# Side-chain edits to a minibinder against a Hyphomicrobiales nucleotidyl transferase domain

The starting design is a helical minibinder of 89 residues that lays its first two helices against its target, a polymerase nucleotidyl transferase domain-containing protein from Hyphomicrobiales. All structures here are predicted, and the binding outcomes are computed from them rather than measured.

Target sequence: MMSQDEIKRRILAMQSELQARGVSHIALFGSRARGDARPDSDVDLMIDVDDPRFSIIDLVGVEQDLSEHIGLPVQITLRRSLSERLARATRDERIELF

Starting design: MSFREKVLALIEKVDRQLNNFAKNGLNSDHYEDNVKLFKERVKVIVELARILRDDKEVIDKSLELIDKFIEVIPEEKEFFEEMKRIVLQ

Computed backbone of the complex, before any changes:
Amino acid sequence: MMSQDEIKRRILAMQSELQARGVSHIALFGSRARGDARPDSDVDLMIDVDDPRFSIIDLVGVEQDLSEHIGLPVQITLRRSLSERLARATRDERIELF
Amino acid sequence: MSFREKVLALIEKVDRQLNNFAKNGLNSDHYEDNVKLFKERVKVIVELARILRDDKEVIDKSLELIDKFIEVIPEEKEFFEEMKRIVLQ
């Protein structure tokens, strides 16, 4: 099973590219952040975007590119689209990457 | 990979996530949070299906997926029925 540290390293390797595409922050959450992931668990990423032109088409593209680079299925959630309850629920488990 | 291929891959990914949720997630301490995340995922898929409204495969697969959500999460039936109505408009 790919380690959390290796997942983090692969995401950080894309930092400059992701920032150039409007992604200002990424955090890991979910089972991979908690340490209770199965080998087939998705990589749950919460992102902030600082470009108002960032579209749903861009989201799909970024998600696919991250999946290909990491070698695991990635699921992206925009932080601004989260309910207050879900934001609180993940706060302690989140690992901020950049 | 073309835009339509990326959208079909997303639908397939969410379908796999729902199958795992149906198998392992219904009694989880994270149930309500997972349901909220799924609702956001379906909203994304519906928006993409509206962009690709002339693509029969995308439309059919989106509707099939939403029907599975109604079966797995029946307490959110009203939400998912609304999502189907949007896809069909």
């Amino acid at each position: 099973m790919m380690s959390q540290d290796e997942i983090k390293r692969r995401i950080l390797a894309m930092q400059s590219e992701l920032q150039a595409r409007g992604v200002s922050h990424i955090a890991l959450f979910g089972s991979r952040a908690r340490g209770d992931a199965r080998p087939d668990s998705d990589v749950d990423l919460m992102i902030d975007v600082d470009d108002p032109r960032f579209s749903i088409i861009d989201l799909v593209g970024v998600e696919q590119d991250l999946s290909e680079h990491i070698g695991l299925p990635v699921q992206i959630t925009l932080r601004r689209s989260l309910s207050e309850r879900l934001a609180r629920a993940t706060r302690d488990e989140r690992i901020e990457l950049f | 990979m073309s835009f339509r291929e990326k959208v079909l891959a997303l639908i397939e990914k969410v379908d796999r996530q729902l199958n795992n949720f149906a198998k392992n997630g219904l009694n989880s301490d994270h149930y309500e949070d997972n349901v909220k995340l799924f609702k956001e995922r379906v909203k994304v898929i519906v928006e993409l299906a509206r962009i690709l409204r002339d693509d029969k495969e995308v439309i059919d697969k989106s509707l099939e997926l939403i029907d599975k959500f109604i079966e797995v999460i029946p307490e959110e039936k009203e939400f998912f029925e609304e999502m189907k109505r949007i896809v069909l408009q």

Helix 1 of the binder makes mostly polar contacts, with Lys13, Arg16 and Gln17 reaching the target surface around Asp42, Glu63 and Gln75. The early part of helix 2 lies beside target Arg85 and Leu86. Its later part joins binder Phe3 in covering a hydrophobic patch formed by target Ile56, Ile57 and Val60. Each round edits the working design, meaning the best design so far.

## Round 1: K13M

K13M replaces binder Lys13 in helix 1, which forms a salt bridge with target Glu63 and a hydrogen bond to the backbone of target Val74. Engineered into the working design, the edit is predicted to loosen binding, and it is dropped.

The variant has no reliable pose from which to read contacts. Methionine has similar reach to lysine but lacks its charged, hydrogen-bonding tip, which probably accounts for the loss.

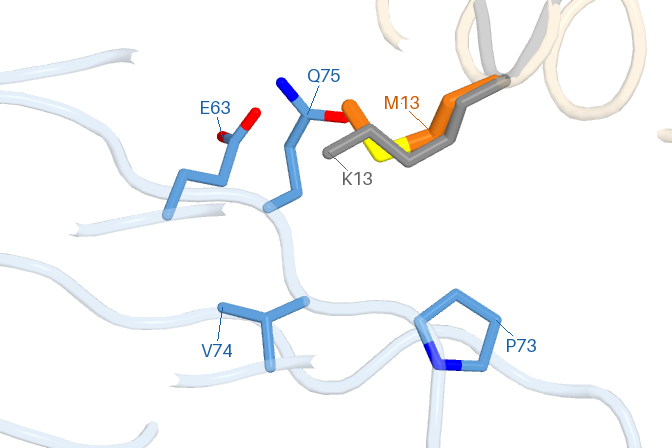
K13M laid onto the earlier design's pose, with the old side chain in gray, the new one in orange, and target Glu63, Pro73, Val74 and Gln75 in blue. Each close-up shows one of several predicted models, with close polar atoms joined by dashes; the text goes by what most predictions agree on, which may be fewer bonds.

## Round 2: L37A

L37A changes binder Leu37 in helix 2, which rests against target Leu86. The prediction flags this variant as probably looser than the working design, so Leu37 stays.

Its placement on the target is uncertain. Alanine is likely too short to cover the hydrophobic surface that leucine reaches.

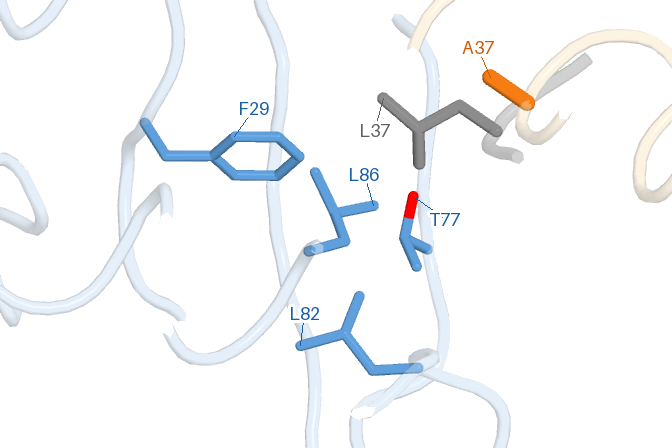
L37A with target Phe29, Thr77, Leu82 and Leu86.

## Round 3: D33L and L48R

D33L and L48R both fall in helix 2, where binder Asp33 touches target Leu86 and binder Leu48 sits on target Ile56 and Val60. Predicted binding after these edits is weaker, and neither is kept.

No dependable complex emerges. An arginine charge would plausibly be costly against a hydrophobic patch, but its effect cannot be separated from the removal of Asp33.

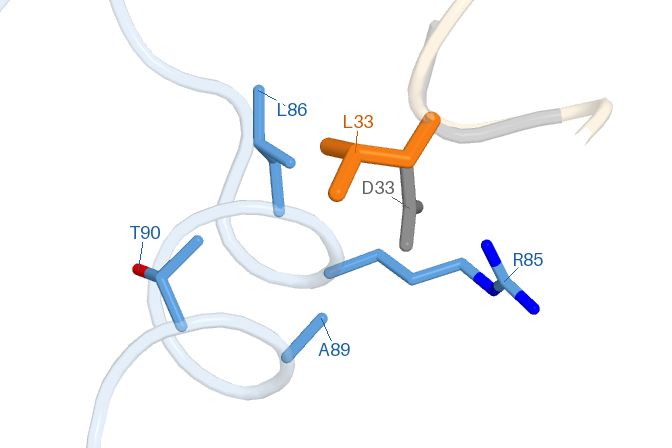
D33L laid onto the earlier design's pose, with target Arg85, Leu86, Ala89 and Thr90.

## Round 4: V87L

V87L alters binder Val87 in helix 4, which has no consistent contact with the target. The variant is predicted to perform worse than the working design and is set aside.

Its pose is unresolved, and contacts do not explain the result. The starting interface may be marginal enough for even a distant edit to unsettle it.

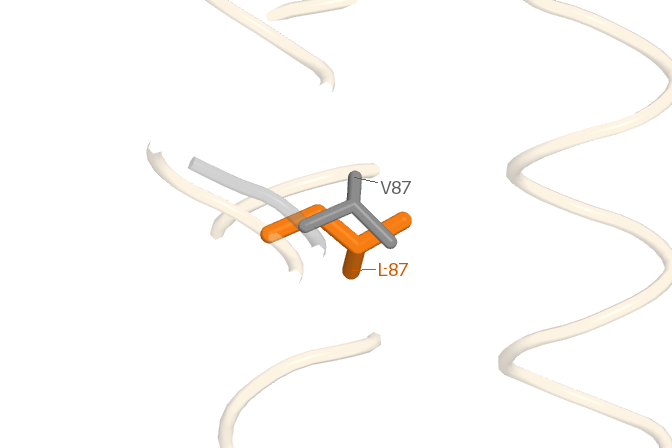
V87L, with no target residue near enough to draw.

## Round 5: K13N and Q17Y

K13N and Q17Y change helix 1. Binder Lys13 engages target Glu63 and Val74, while binder Gln17 hydrogen-bonds to target Asp42 and Gln75. If both edits are applied, binding is expected to go down, so the starting design stands.

The variant cannot be placed with confidence. Asparagine cannot form the salt bridge, and tyrosine may fit poorly where the glutamine amide sits. Either edit could be responsible.

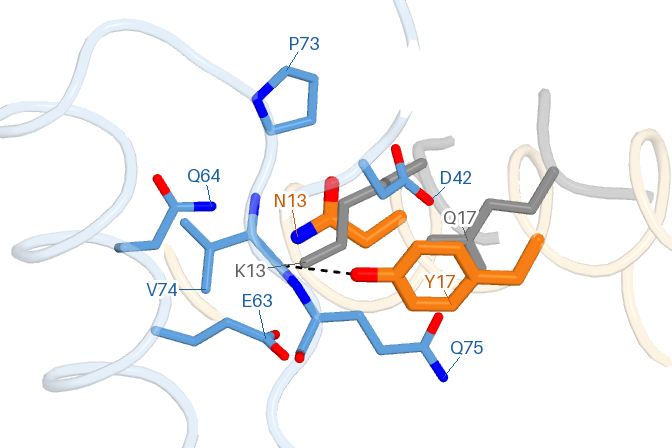
K13N and Q17Y with target residues including Asp42, Glu63, Val74 and Gln75.

## Round 6: K36D

K36D replaces binder Lys36 in helix 2, which lies close to target Arg85. Next to the working design, the variant is predicted to bind far better, and it becomes the new working design.

Asp36 forms a salt bridge with target Arg85, hydrogen-bonds to target Ser83 and touches target Leu86. The likely reason for the gain is that repulsion between positive charges turns into attraction. Nearby, binder His30 and the Glu32 backbone gain hydrogen bonds to target Arg34 and Arg85 respectively, and binder Leu37 reaches target Phe29. Binder Met1 loses its contact with target Gln64.

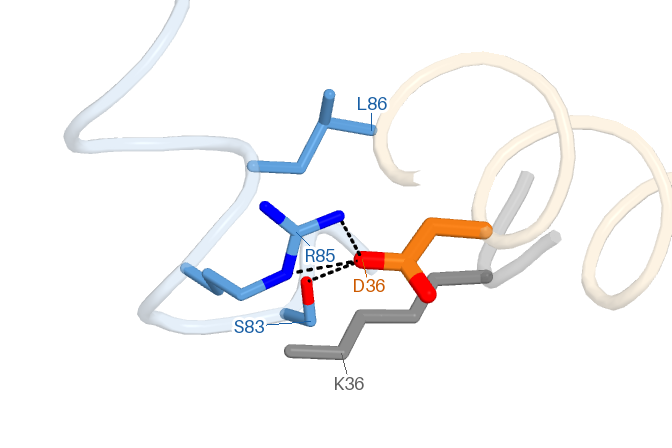
K36D with target Ser83, Arg85 and Leu86.

## Round 7: K13R and E47L

K13R changes the helix 1 lysine that engages target Glu63 and Val74, and E47L changes a helix 2 glutamate lying against target Ile56. Engineered into the working design, the pair is predicted to leave binding about the same, and it is not carried forward.

Arg13 keeps the lysine's interactions and also touches target Pro73, whereas Leu47 only grazes target Ile56. Contacts added elsewhere, including a salt bridge from binder Arg41 to target Asp44, bring no clear benefit. Arginine seems able to stand in for lysine because it retains both charge and reach.

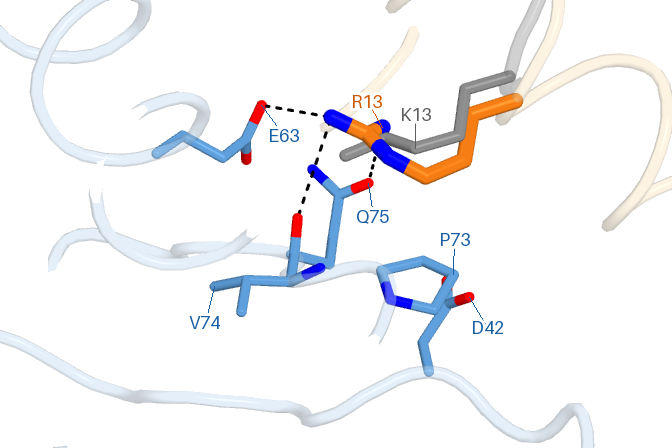
K13R with target Asp42, Glu63, Pro73, Val74 and Gln75.

## Round 8: K13R and H30P

K13R, at the binder's salt bridge to target Glu63, now comes with H30P. Binder His30 sits in a loop, leaning on target Arg34 and hydrogen-bonding to it. The prediction flags the pair as probably indistinguishable from the working design, which stays unchanged.

Arg13 holds target Glu63 and hydrogen-bonds to target Gln75. Pro30 makes no lasting contact, but binder Asp29 gains a salt bridge with target Arg34, which may compensate.

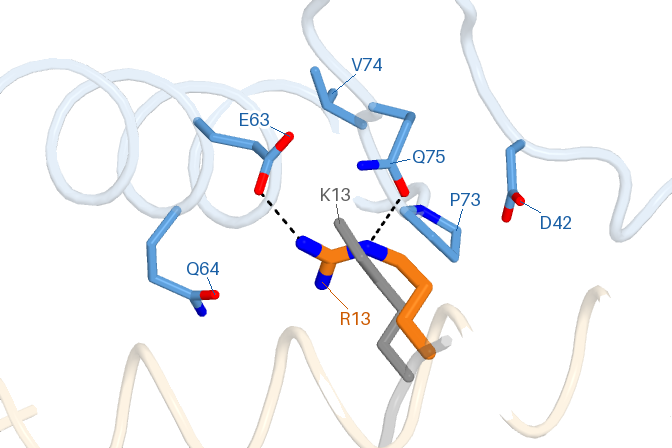
K13R with target Asp42, Glu63, Gln64, Pro73, Val74 and Gln75.

## Round 9: L37F

L37F replaces binder Leu37 in helix 2, which now contacts both Phe29 and Leu86 of the target. Predicted binding after the edit is much weaker, and leucine is retained.

Phe37 touches the same partners, but binder His30 loses target Arg34 and binder Asp36 loses its hydrogen bond to target Ser83. The rigid ring may push this end of the interface out of position. Since alanine also fares worse, the site appears to suit a side chain of about leucine's size.

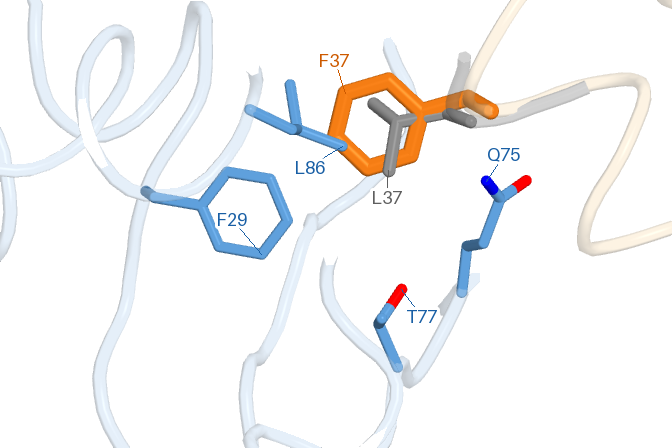
L37F with target Phe29, Gln75, Thr77 and Leu86.

## Round 10: K13R and H30Y

K13R and H30Y change the binder's partners for target Glu63 and Arg34, respectively. Against the target, the variant is predicted to perform on par with the working design, and it is not adopted.

Arg13 keeps the salt bridge, hydrogen-bonds to target Gln64 and touches target Pro73. Tyr30 lies against target Arg34 and hydrogen-bonds to it, as histidine does. Each new side chain appears to do much the same job as the old one.

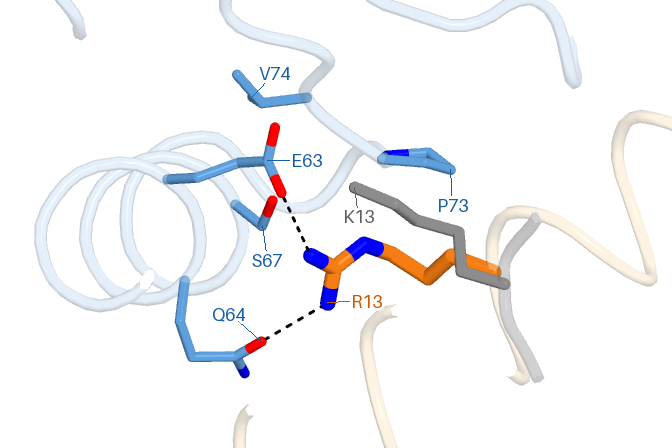
K13R with target Glu63, Gln64, Ser67, Pro73 and Val74.

## Round 11: E40R and E47D

E40R and E47D alter helix 2, where binder Glu40 just brushes target Ser81 and binder Glu47 rests on target Ile56. If these edits are applied, binding is expected to fall sharply, so both are dropped.

Arg40 hydrogen-bonds to the backbone of target Ser81 and touches target Leu82 and Ser83, while Asp47 still meets target Ile56. The backbone of binder Glu32 loses its hydrogen bond to target Arg85. Added positive charge near that arginine could outweigh the new contacts, although the shorter side chain at binder position 47 may also matter.

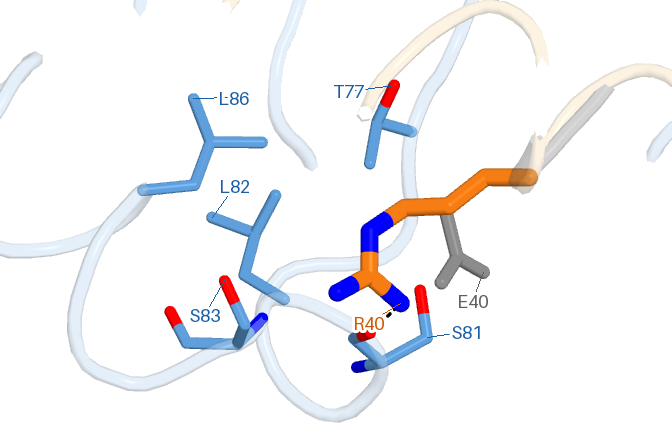
E40R with target Thr77, Ser81, Leu82, Ser83 and Leu86.

## Round 12: D33P and L37Y

D33P and L37Y sit a turn apart in helix 2. Binder Asp33 now forms a salt bridge with target Arg85 and touches target Leu86, and binder Leu37 contacts target Phe29 and Leu86. Next to the working design, the variant is predicted to bind far worse and is discarded.

There is no trustworthy pose to inspect. Proline removes a negative charge and may distort the helix, while tyrosine may crowd the site as phenylalanine seems to. Their separate effects are unknown.

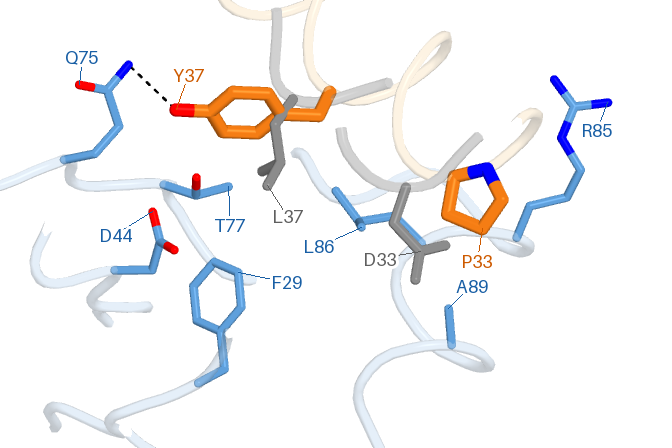
D33P and L37Y with target residues including Phe29, Thr77, Arg85 and Leu86.

## Round 13: R85K

R85K changes the binder's own Arg85, a helix 4 residue with no sustained target contact. Engineered into the working design, the edit is predicted to roughly preserve binding, and it is not kept.

Binder Lys85 also stays clear of the target. Keeping the same charge away from the interface probably changes little.

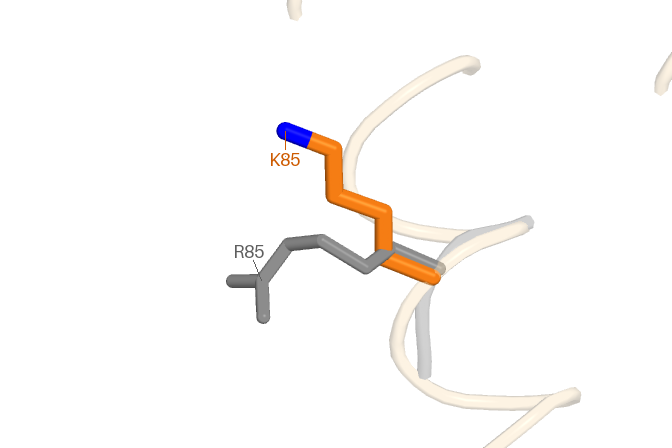
Binder R85K, with no target residue near enough to draw.

## Round 14: L48F

L48F replaces binder Leu48 in helix 2, which covers target Ile56 and Val60. The prediction flags the variant as probably much looser than the working design, so Leu48 stays.

Phe48 keeps those partners and adds target Ile57, while binder Asp36 loses its hydrogen bond to target Ser83. These changes do not readily explain so large a drop. The bulkier ring may disturb how helix 2 seats on the target.

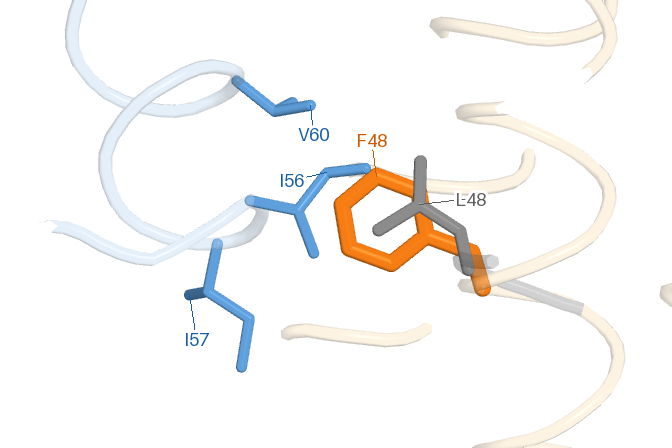
L48F with target Ile56, Ile57 and Val60.

## Round 15: E40I

E40I replaces binder Glu40 in helix 2, which makes only glancing contact with target Ser81. Predicted binding after the edit is stronger, and E40I joins K36D in the working design.

Ile40 nestles against target Thr77, Ser81 and Leu82. A branched hydrophobic side chain likely fills this space without the cost of burying a charge. The hydrogen bond from binder Asp36 to target Ser83 is lost here too, which suggests that it is dispensable.

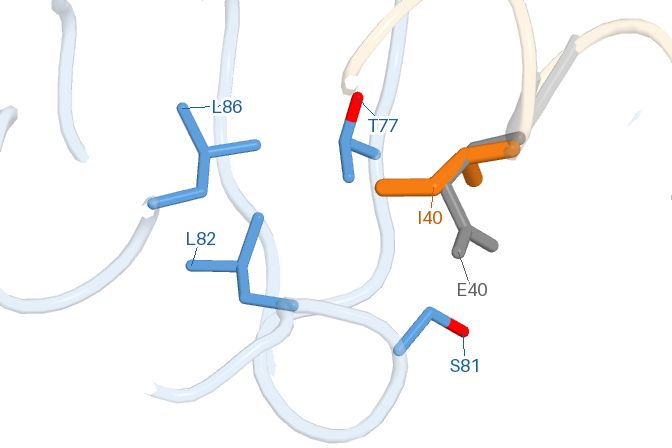
E40I with target Thr77, Ser81, Leu82 and Leu86.

## Round 16: L10Y and H30Y

L10Y changes binder Leu10 in helix 1, which skims target Val60 and Glu63, and H30Y changes the loop histidine that engages target Arg34. Against the target, the variant is predicted to perform better than the working design, and both edits are kept.

Tyr10 lies against target Glu63 and hydrogen-bonds to target Gln75, while Tyr30 maintains the contacts with target Arg34. Binder Lys13 also gains a hydrogen bond to target Gln75, and binder Ile51 reaches target Ile57. The reach and hydroxyl of Tyr10 offer a plausible explanation, but neither edit is tested alone, so the gain belongs to the pair.

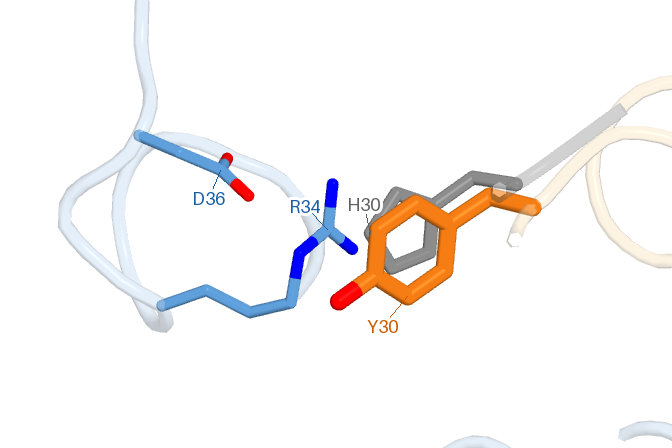
H30Y with target Arg34 and Asp36.

## The best design

The best design overall carries L10Y, H30Y, K36D and E40I. It is predicted to bind far better than the start, and its interface is modelled with confidence.

Final sequence: MSFREKVLAYIEKVDRQLNNFAKNGLNSDYYEDNVDLFKIRVKVIVELARILRDDKEVIDKSLELIDKFIEVIPEEKEFFEEMKRIVLQ

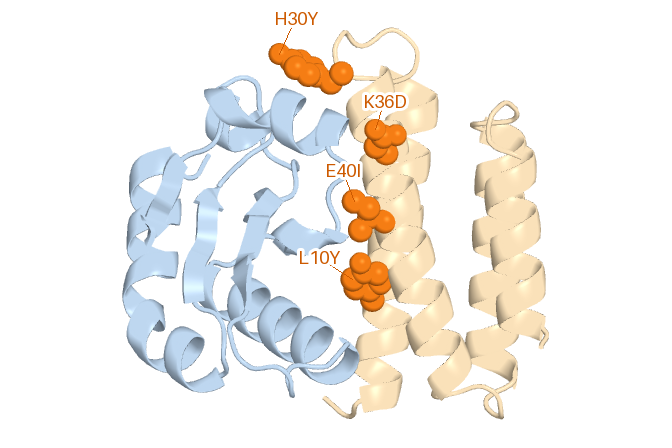
The whole final complex, with the target in pale blue, the binder in pale orange and side chains that differ from the start as orange spheres.

## What this target wants from a binder

The predictions most clearly favor negative charge facing target Arg85, supplied by binder Asp36 alongside Glu32 and Asp33. Further along helix 2, they favor medium-sized aliphatic side chains: Leu37 on target Phe29 and Leu86, Ile40 on target Thr77 and Leu82, and Leu48 on target Ile56 and Val60.

On helix 1, they favor a long, positive side chain at position 13 for target Glu63, with lysine and arginine appearing comparable. Binder Tyr10, Arg16 and Gln17 complete the polar network around target Asp42 and Gln75. Loop position 30 seems tolerant, and either histidine or tyrosine can engage target Arg34.

The predictions disfavor lysine at binder position 36, loss of the charge at 13, alanine at 37, and phenylalanine at 37 or 48. Arginine at 40 or 48 and proline at 33 also look risky, though that evidence comes only from paired edits.